Nanobody design against a rice flavodoxin-like domain

The starting design is a 125-residue nanobody modelled against the flavodoxin-like domain of S-adenosyl-L-methionine-dependent tRNA 4-demethylwyosine synthase from Oryza sativa subsp. japonica.

Target: PTLLYASATGTSKALAAGLSRRLAEAGVTAHPADAAAFDPDDLPSLPLLLLVLPTHDGGAPPPAAAFLARWLEESAADFRAGAALLSGLRFAVFGVGSRAYGETFNAAARSFSRWLRALGAAEVVAVGEGDVDGGDLEVVFEEWCGRVV

Starting design: QVQLQESGGGLVQAGGSLRLSCTTSGFTDSIYYLSWFRQAPGEEREFVGAISLFYGITYYADSVKGRFTISRDNAKNTFYLQMNSLKTEDTAVYYCAATLRAKRRISSPENYDYWGQGTQVTVSS

In silico complex, binder last:
Amino acid sequence: PTLLYASATGTSKALAAGLSRRLAEAGVTAHPADAAAFDPDDLPSLPLLLLVLPTHDGGAPPPAAAFLARWLEESAADFRAGAALLSGLRFAVFGVGSRAYGETFNAAARSFSRWLRALGAAEVVAVGEGDVDGGDLEVVFEEWCGRVV
Amino acid sequence: QVQLQESGGGLVQAGGSLRLSCTTSGFTDSIYYLSWFRQAPGEEREFVGAISLFYGITYYADSVKGRFTISRDNAKNTFYLQMNSLKTEDTAVYYCAATLRAKRRISSPENYDYWGQGTQVTVSS
Repeated sequence: PTLLYASATGTSKALAAGLSRRLAEAGVTAHPADAAAFDPDDLPSLPLLLLVLPTHDGGAPPPAAAFLARWLEESAADFRAGAALLSGLRFAVFGVGSRAYGETFNAAARSFSRWLRALGAAEVVAVGEGDVDGGDLEVVFEEWCGRVV
Repeated sequence: QVQLQESGGGLVQAGGSLRLSCTTSGFTDSIYYLSWFRQAPGEEREFVGAISLFYGITYYADSVKGRFTISRDNAKNTFYLQMNSLKTEDTAVYYCAATLRAKRRISSPENYDYWGQGTQVTVSS
């Protein structure tokens, strides 16, 4: 599996490291990698993609995930790419957000899920919706991890 | 049983800095969160910040973000609160607290099982 994080404050990186440890305990190797270094052209060949990412102001993806986000958005809108471009891909997304943003709470994670599904990828668990301000971020993450593993 | 001991409180001028320490002892391997709370006269205890020992993630109340930093020295079983740019509003008794379980509300004092006796911080103008 491919495990990506988009770090702004280190929180997504720390959570991704925790997921990596849980996967290793289950016999699965997935080292966390920075989304900024990931080549989206590799997506059609992947069996499983795991994403941990924050949402920036206005619902935007963080800079580290901006290229991947643009690739996904453009591919999902391109009729020549086809609705099955990522049909062999399974995925799960966990968002690191704040409920103080209201309607844009974890918007980046929801957009990634929408684009991946539009391209034929199979979502294995619902988008995880973490809240850094609610005091329950790690509980929500642990529950989401339990469904993924 | 977990025991917590704060130190480092004192009197400081506004704009100054202090570092508080919390030494942990007893069954410390079971601690999930280590947190700082504070209580001004006539007020309820207010969350200041916390560190998750499993993930290493730090959390801060909005009133102290950017001015306070939490850190930990595992070798000394010591948990620190570095307070910079202190304001008179920061005057309070500061408490170290611990819980053994992941709780949904890290900012709620009732979720903490173990407490230190507190250390006074006074910020004069």

Numbering is sequential along each chain, without an antibody scheme. The nanobody sits across two target helices and an adjoining loop. In CDR2, Y55 spans both helices and I57 rests against the first. Binder Y32, Y33, S52 and Y59 surround target E138, while R104 and I106 of CDR3 lie along the loop and the start of the second helix.

All structures and outcomes here are computed predictions, with no experimental confirmation. Each variant mutates the parent, the best design so far.

1. F54→Y and I57→L change CDR2, where F54 grazes target R21 and E142 and I57 rests on target T11, A14 and L15. According to the prediction, the pair leaves the binder about as good at holding the target, and the parent stays. Y54 meets target R21, adding a backbone hydrogen bond, and L57 keeps the old contacts while reaching target E138. Leucine seems to suit this largely nonpolar patch much as isoleucine does.

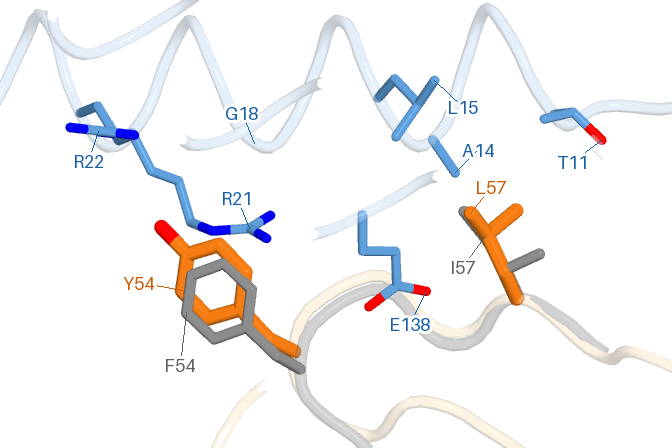
F54→Y and I57→L, with old side chains in gray, new ones in orange, and target residues including T11, A14, L15 and R21 in blue. In every panel, a dashed line is a polar contact in that particular model; the text counts only contacts that most of the models share.

2. Y59→K replaces a CDR2 ring that lies against target E138 and hydrogen-bonds to it. Computationally, this variant binds far less favorably than the parent and is dropped. It has no reliable pose. Although lysine complements glutamate in charge, the site probably needs tyrosine's shape and well-placed hydroxyl.

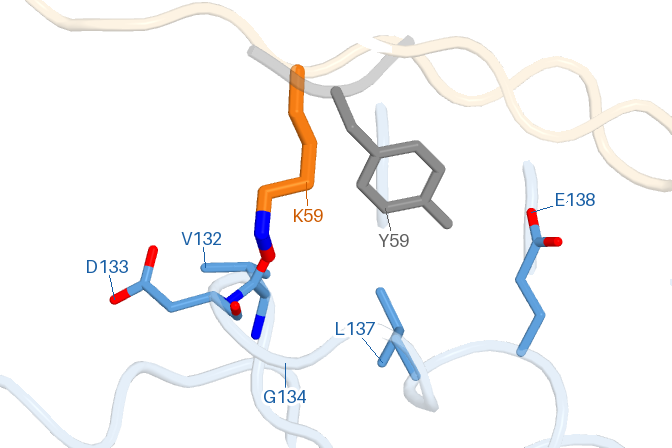
Y59→K with target D133, L137 and E138.

3. K103→Y alters a CDR3 residue that only brushes target G135 and V139. Predicted binding stays put, as does the parent. Y103 hydrogen-bonds to target R22 and leans on target E142, and binder Y33 and R105 gain contacts. Binder R104, however, loses its packing and salt bridge, so gains and losses may cancel.

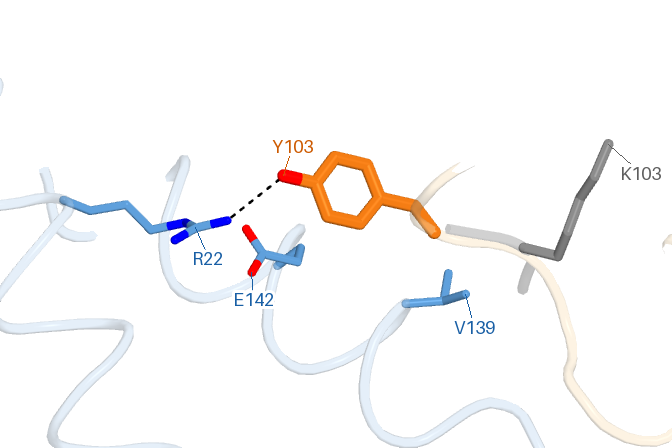
K103→Y with target R22, V139 and E142, the parent overlaid on the new pose.

4. Y32→K replaces a CDR1 hydrogen-bond partner of target E138. The predicted hold is about the same, and the mutation is not kept. K32 makes no lasting contact and binder R104 loses its grip, but binder Y33 bonds to target E138 and binder F54 settles against target G18 and R21. These neighbors apparently compensate.

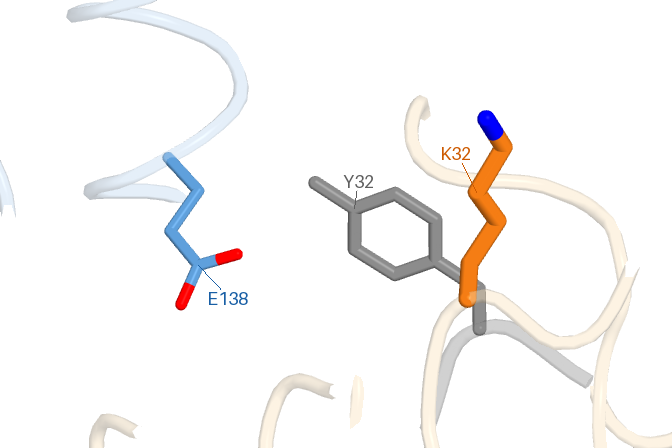
Y32→K with target E138.

5. R105→H changes a CDR3 residue that skims target G134 and G135. Computationally, the variant binds comparably to the parent, which stands. H105 merely skims target G135, suggesting that neither side chain contributes much.

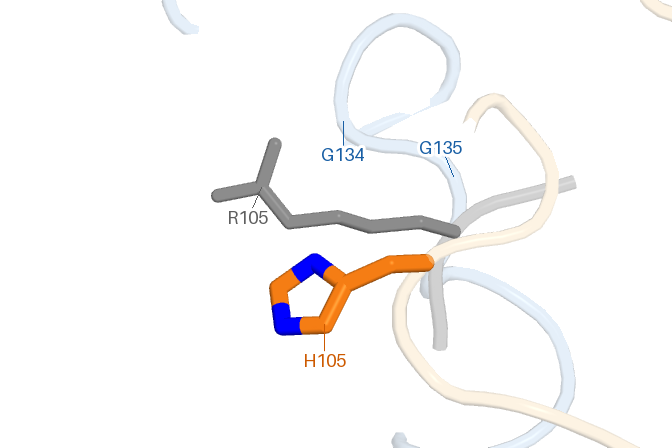
R105→H with target G134 and G135.

6. I57→A shortens the side chain on target T11, A14 and L15, while R104→Y replaces an arginine that lies on target D136 and V139 and pairs with target E143. Predicted binding goes down, and both are discarded. No dependable pose emerges. Lost nonpolar packing, a lost salt bridge or both could be responsible.

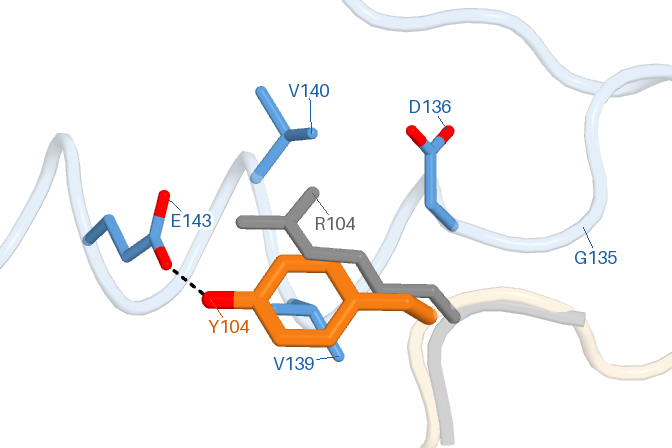
R104→Y with target D136, V139 and E143.

7. Y55→Q comes with R104→K. Y55 contacts target L15, G18, E138 and F141 and hydrogen-bonds to target E142, while R104 pairs with target E143. According to the prediction, the binder becomes far worse at holding the target, so the parent stays. The pose is uncertain. Since lysine preserves the charge, the missing ring is the likelier cause, though neither mutation is tested alone.

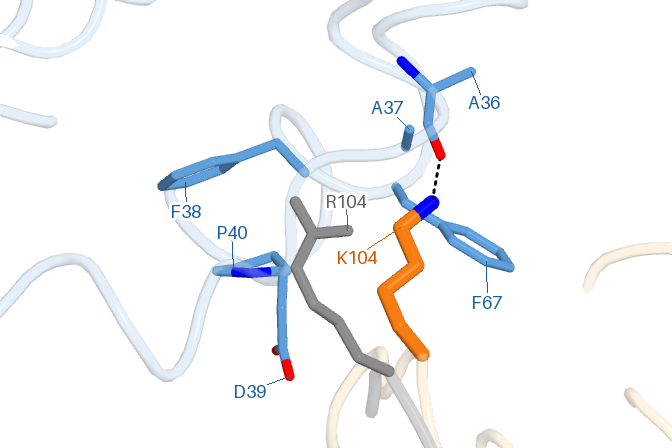
R104→K with target F38, D39 and F67, the parent overlaid on the new pose.

8. S52→K and R104→F replace a small hydrogen-bond partner of target E138 and the salt-bridge partner of target E143. Computed binding is much less favorable, and the variant is dropped. It cannot be placed with confidence. Lysine may crowd the space around target E138, and phenylalanine cannot form a salt bridge, but their effects are not separable.

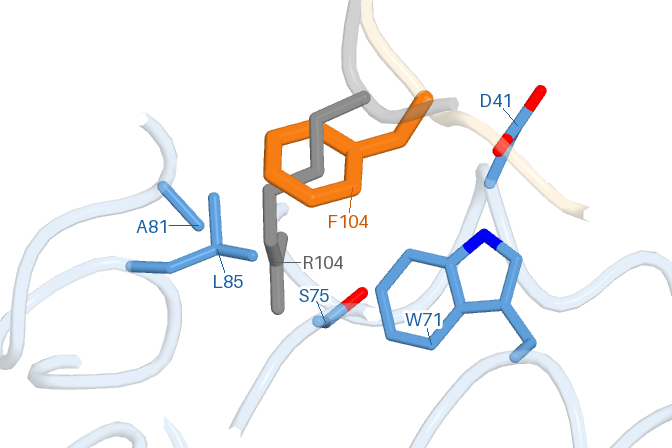
R104→F with target D41, W71 and L85, the parent overlaid on the new pose.

9. F54→Y is paired with A102→L in CDR3. F54 lightly touches target R21 and E142, and A102 just reaches target V139. Predicted binding goes up slightly, and this variant becomes the parent. L102 lies against target E138, V139 and E142, binder Y33 gains a hydrogen bond to target E138, and Y54 remains peripheral. Leucine plausibly helps by covering the valine and the glutamates' nonpolar stems, although a contribution from Y54 cannot be excluded.

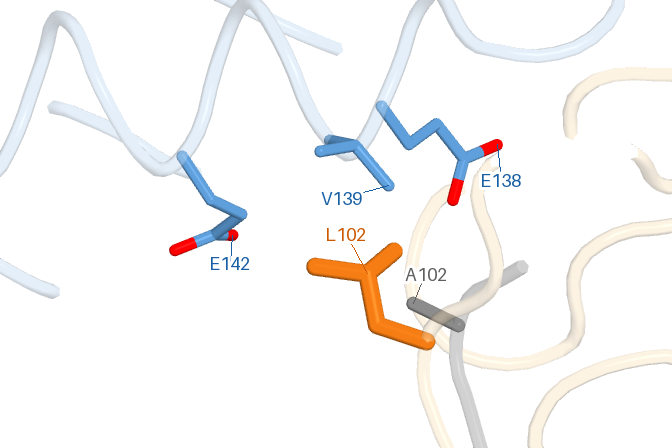
A102→L with target E138, V139 and E142.

10. Y55→K replaces the ring against target L15, E138, F141 and E142, while I106→L alters a residue holding target G135 through packing and a backbone hydrogen bond. The predicted hold is far worse, and neither mutation is kept. There is no trustworthy pose to inspect. Exchanging a broad ring for a flexible, charged chain is the more drastic change and the likelier cause.

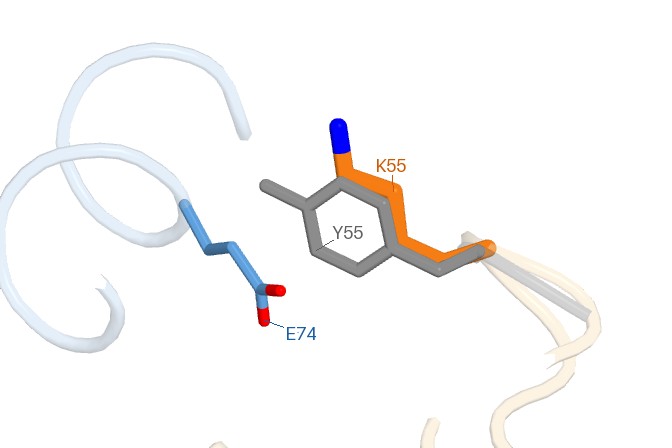
Y55→K with target E74, the parent overlaid on the new pose.

11. K103→R exchanges one positive residue for another, in glancing contact with target G135 and V139. Computationally, the variant binds more favorably than the parent and replaces it. R103 touches the same residues just as lightly, so the contacts do not explain the gain.

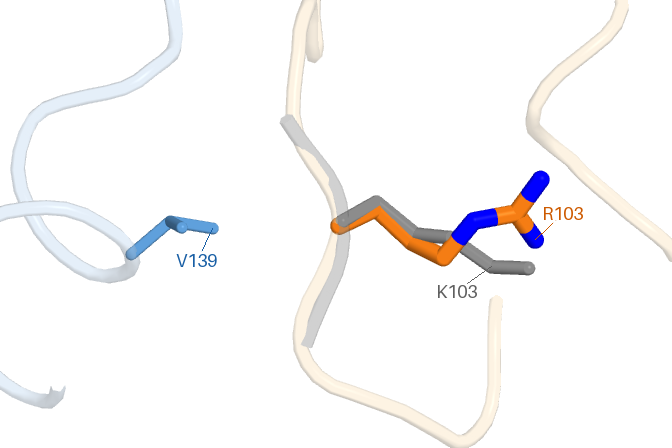
K103→R with target V139.

12. R101→E and S108→R change CDR3 residues that have no stable contact with the target. Predicted binding goes up, and both are carried forward. Neither new residue makes a stable contact either. An effect on loop shape is possible, but the contacts offer no explanation, and neither mutation can be credited alone.

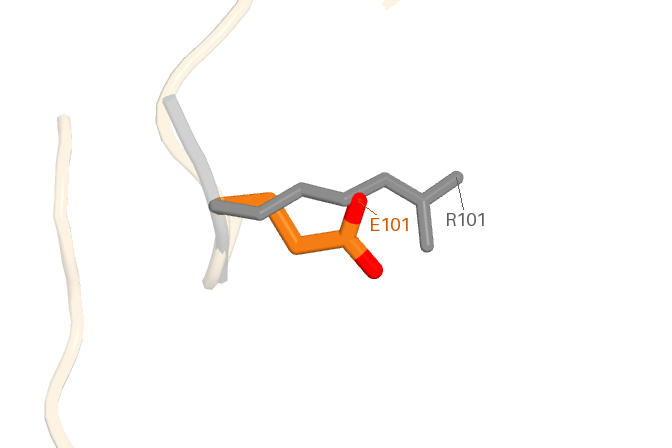
R101→E, with no target residue close enough to draw.

13. Y54→K replaces a ring at the fringe of target R21 and E142. According to the prediction, the binder is about as good at holding the target, and the parent stays. K54 forms a salt bridge with target E142 and binder Y32 leans on target E138, while binder I106 loses its backbone bond to target G135. That loss may offset the gains, or an exposed salt bridge may simply be worth little.

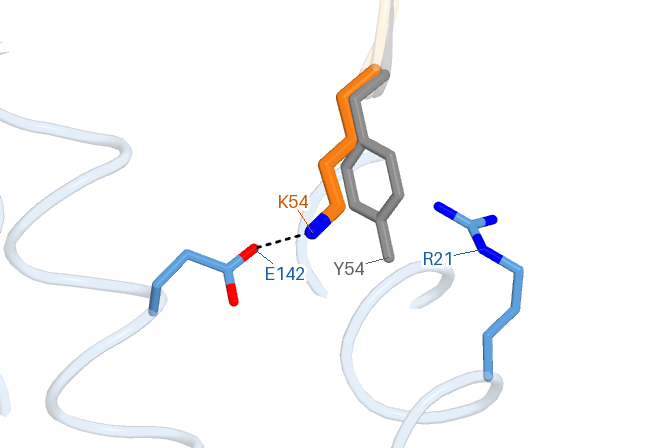
Y54→K with target R21 and E142.

14. L102→P and I106→L alter the leucine covering target E138, V139 and E142 and the isoleucine on target G135. Computed binding is less favorable, and the variant is dropped. L106 keeps the old contacts, but P102 only grazes target V139. Binder R105 loses its backbone bonds to target G135 and D136, although binder Y32, Y54 and R104 gain contacts. Proline is the likelier cause, since it offers less surface and constrains the loop.

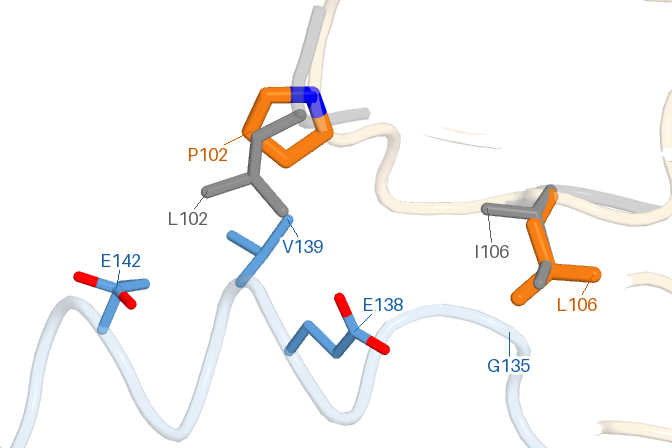
L102→P and I106→L with target G135, E138, V139 and E142.

15. Y54→K is combined with R105→G. Y54 brushes target R21 and E142, and R105 makes backbone hydrogen bonds to target G135 and D136. Predicted binding stays put, and the parent is retained. K54 again pairs with target E142, binder Y32 leans on target E138, and G105 keeps the bond to target D136. Binder positions 105 and 106 lose their bonds to target G135. As with histidine earlier, the arginine side chain appears dispensable.

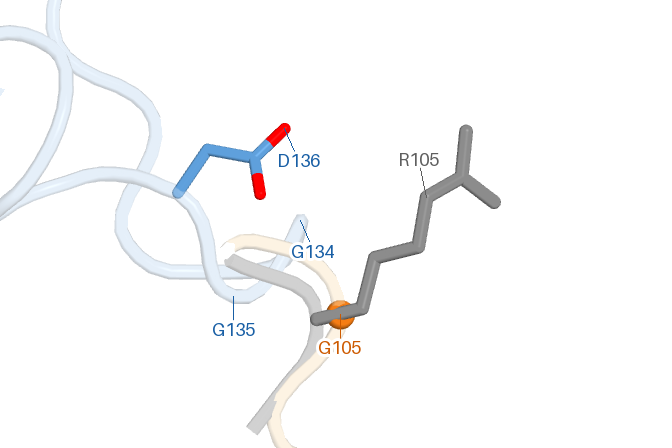
R105→G with target G134, G135 and D136.

16. Y55→R and I57→T change the ring on target L15, E138, F141 and E142 and its neighbor on target T11, A14 and L15. The predicted hold is far worse, and both are discarded. The pose is unreliable. More polar side chains probably suit the nonpolar surface around target L15 poorly.

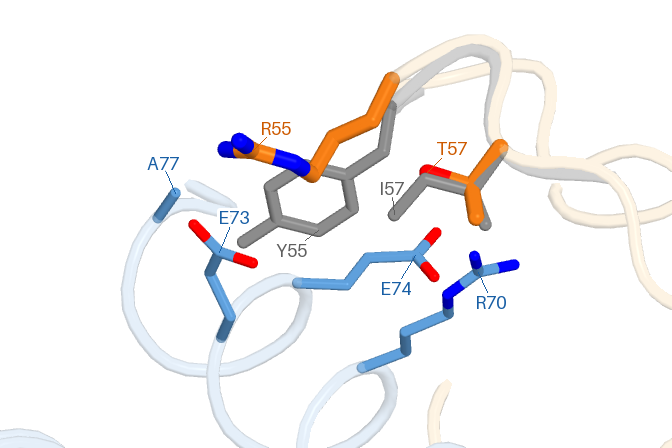
Y55→R and I57→T with target R70, E73 and E74, the parent overlaid on the new pose.

17. Y33→K and I57→H replace a CDR1 ring against target E138 and the isoleucine on target T11, A14 and L15. Computationally, the variant binds far less favorably, and the parent stands. No convincing pose is found. Lost aromatic packing, a polar ring on a nonpolar patch or both may account for the drop.

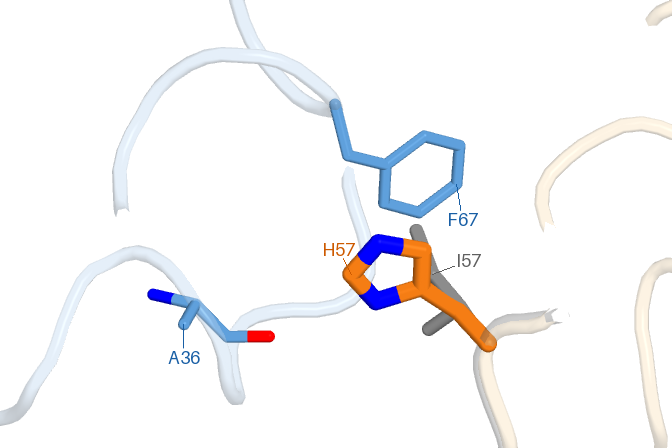
I57→H with target A36 and F67, the parent overlaid on the new pose.

The best design overall is variant 12, carrying F54→Y, R101→E, A102→L, K103→R and S108→R. Its predicted binding is far better than that of the start, and its interface is modelled with moderate confidence.

Final design: QVQLQESGGGLVQAGGSLRLSCTTSGFTDSIYYLSWFRQAPGEEREFVGAISLYYGITYYADSVKGRFTISRDNAKNTFYLQMNSLKTEDTAVYYCAATLELRRRISRPENYDYWGQGTQVTVSS

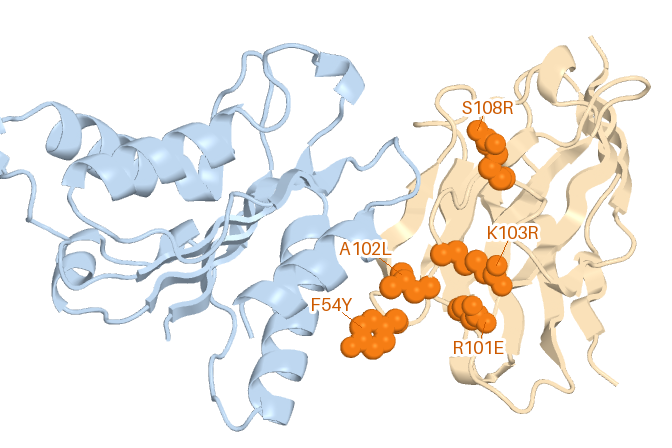
The final complex, with the target pale blue, the binder pale orange and side chains that differ from the start as orange spheres.

The predictions favor a binder that surrounds target E138 with neutral side chains: hydroxyls from binder Y32, S52 and Y59, and ring packing from Y33 and Y59. Single mutations mark Y59 as important and Y32 as replaceable. The surface around target L15 appears to want an aromatic ring at binder position 55 and isoleucine or leucine at 57, although that evidence comes from paired mutations.

In CDR3, the favored design places leucine at 102 over target V139, arginine at 104 between target D136 and E143, and the backbone of 105 and 106 along target G135. It also keeps R103 and the E101 and R108 pair, for reasons the contacts do not reveal. Binder positions 54 and 105 seem tolerant.

The predictions argue against proline at 102 and against treating this acidic site as a simple invitation to add positive charge. Every variant with lysine or arginine at binder position 33, 52, 55 or 59 is predicted to bind far worse, which suggests that fit and hydrogen-bond geometry matter more there than opposite charge.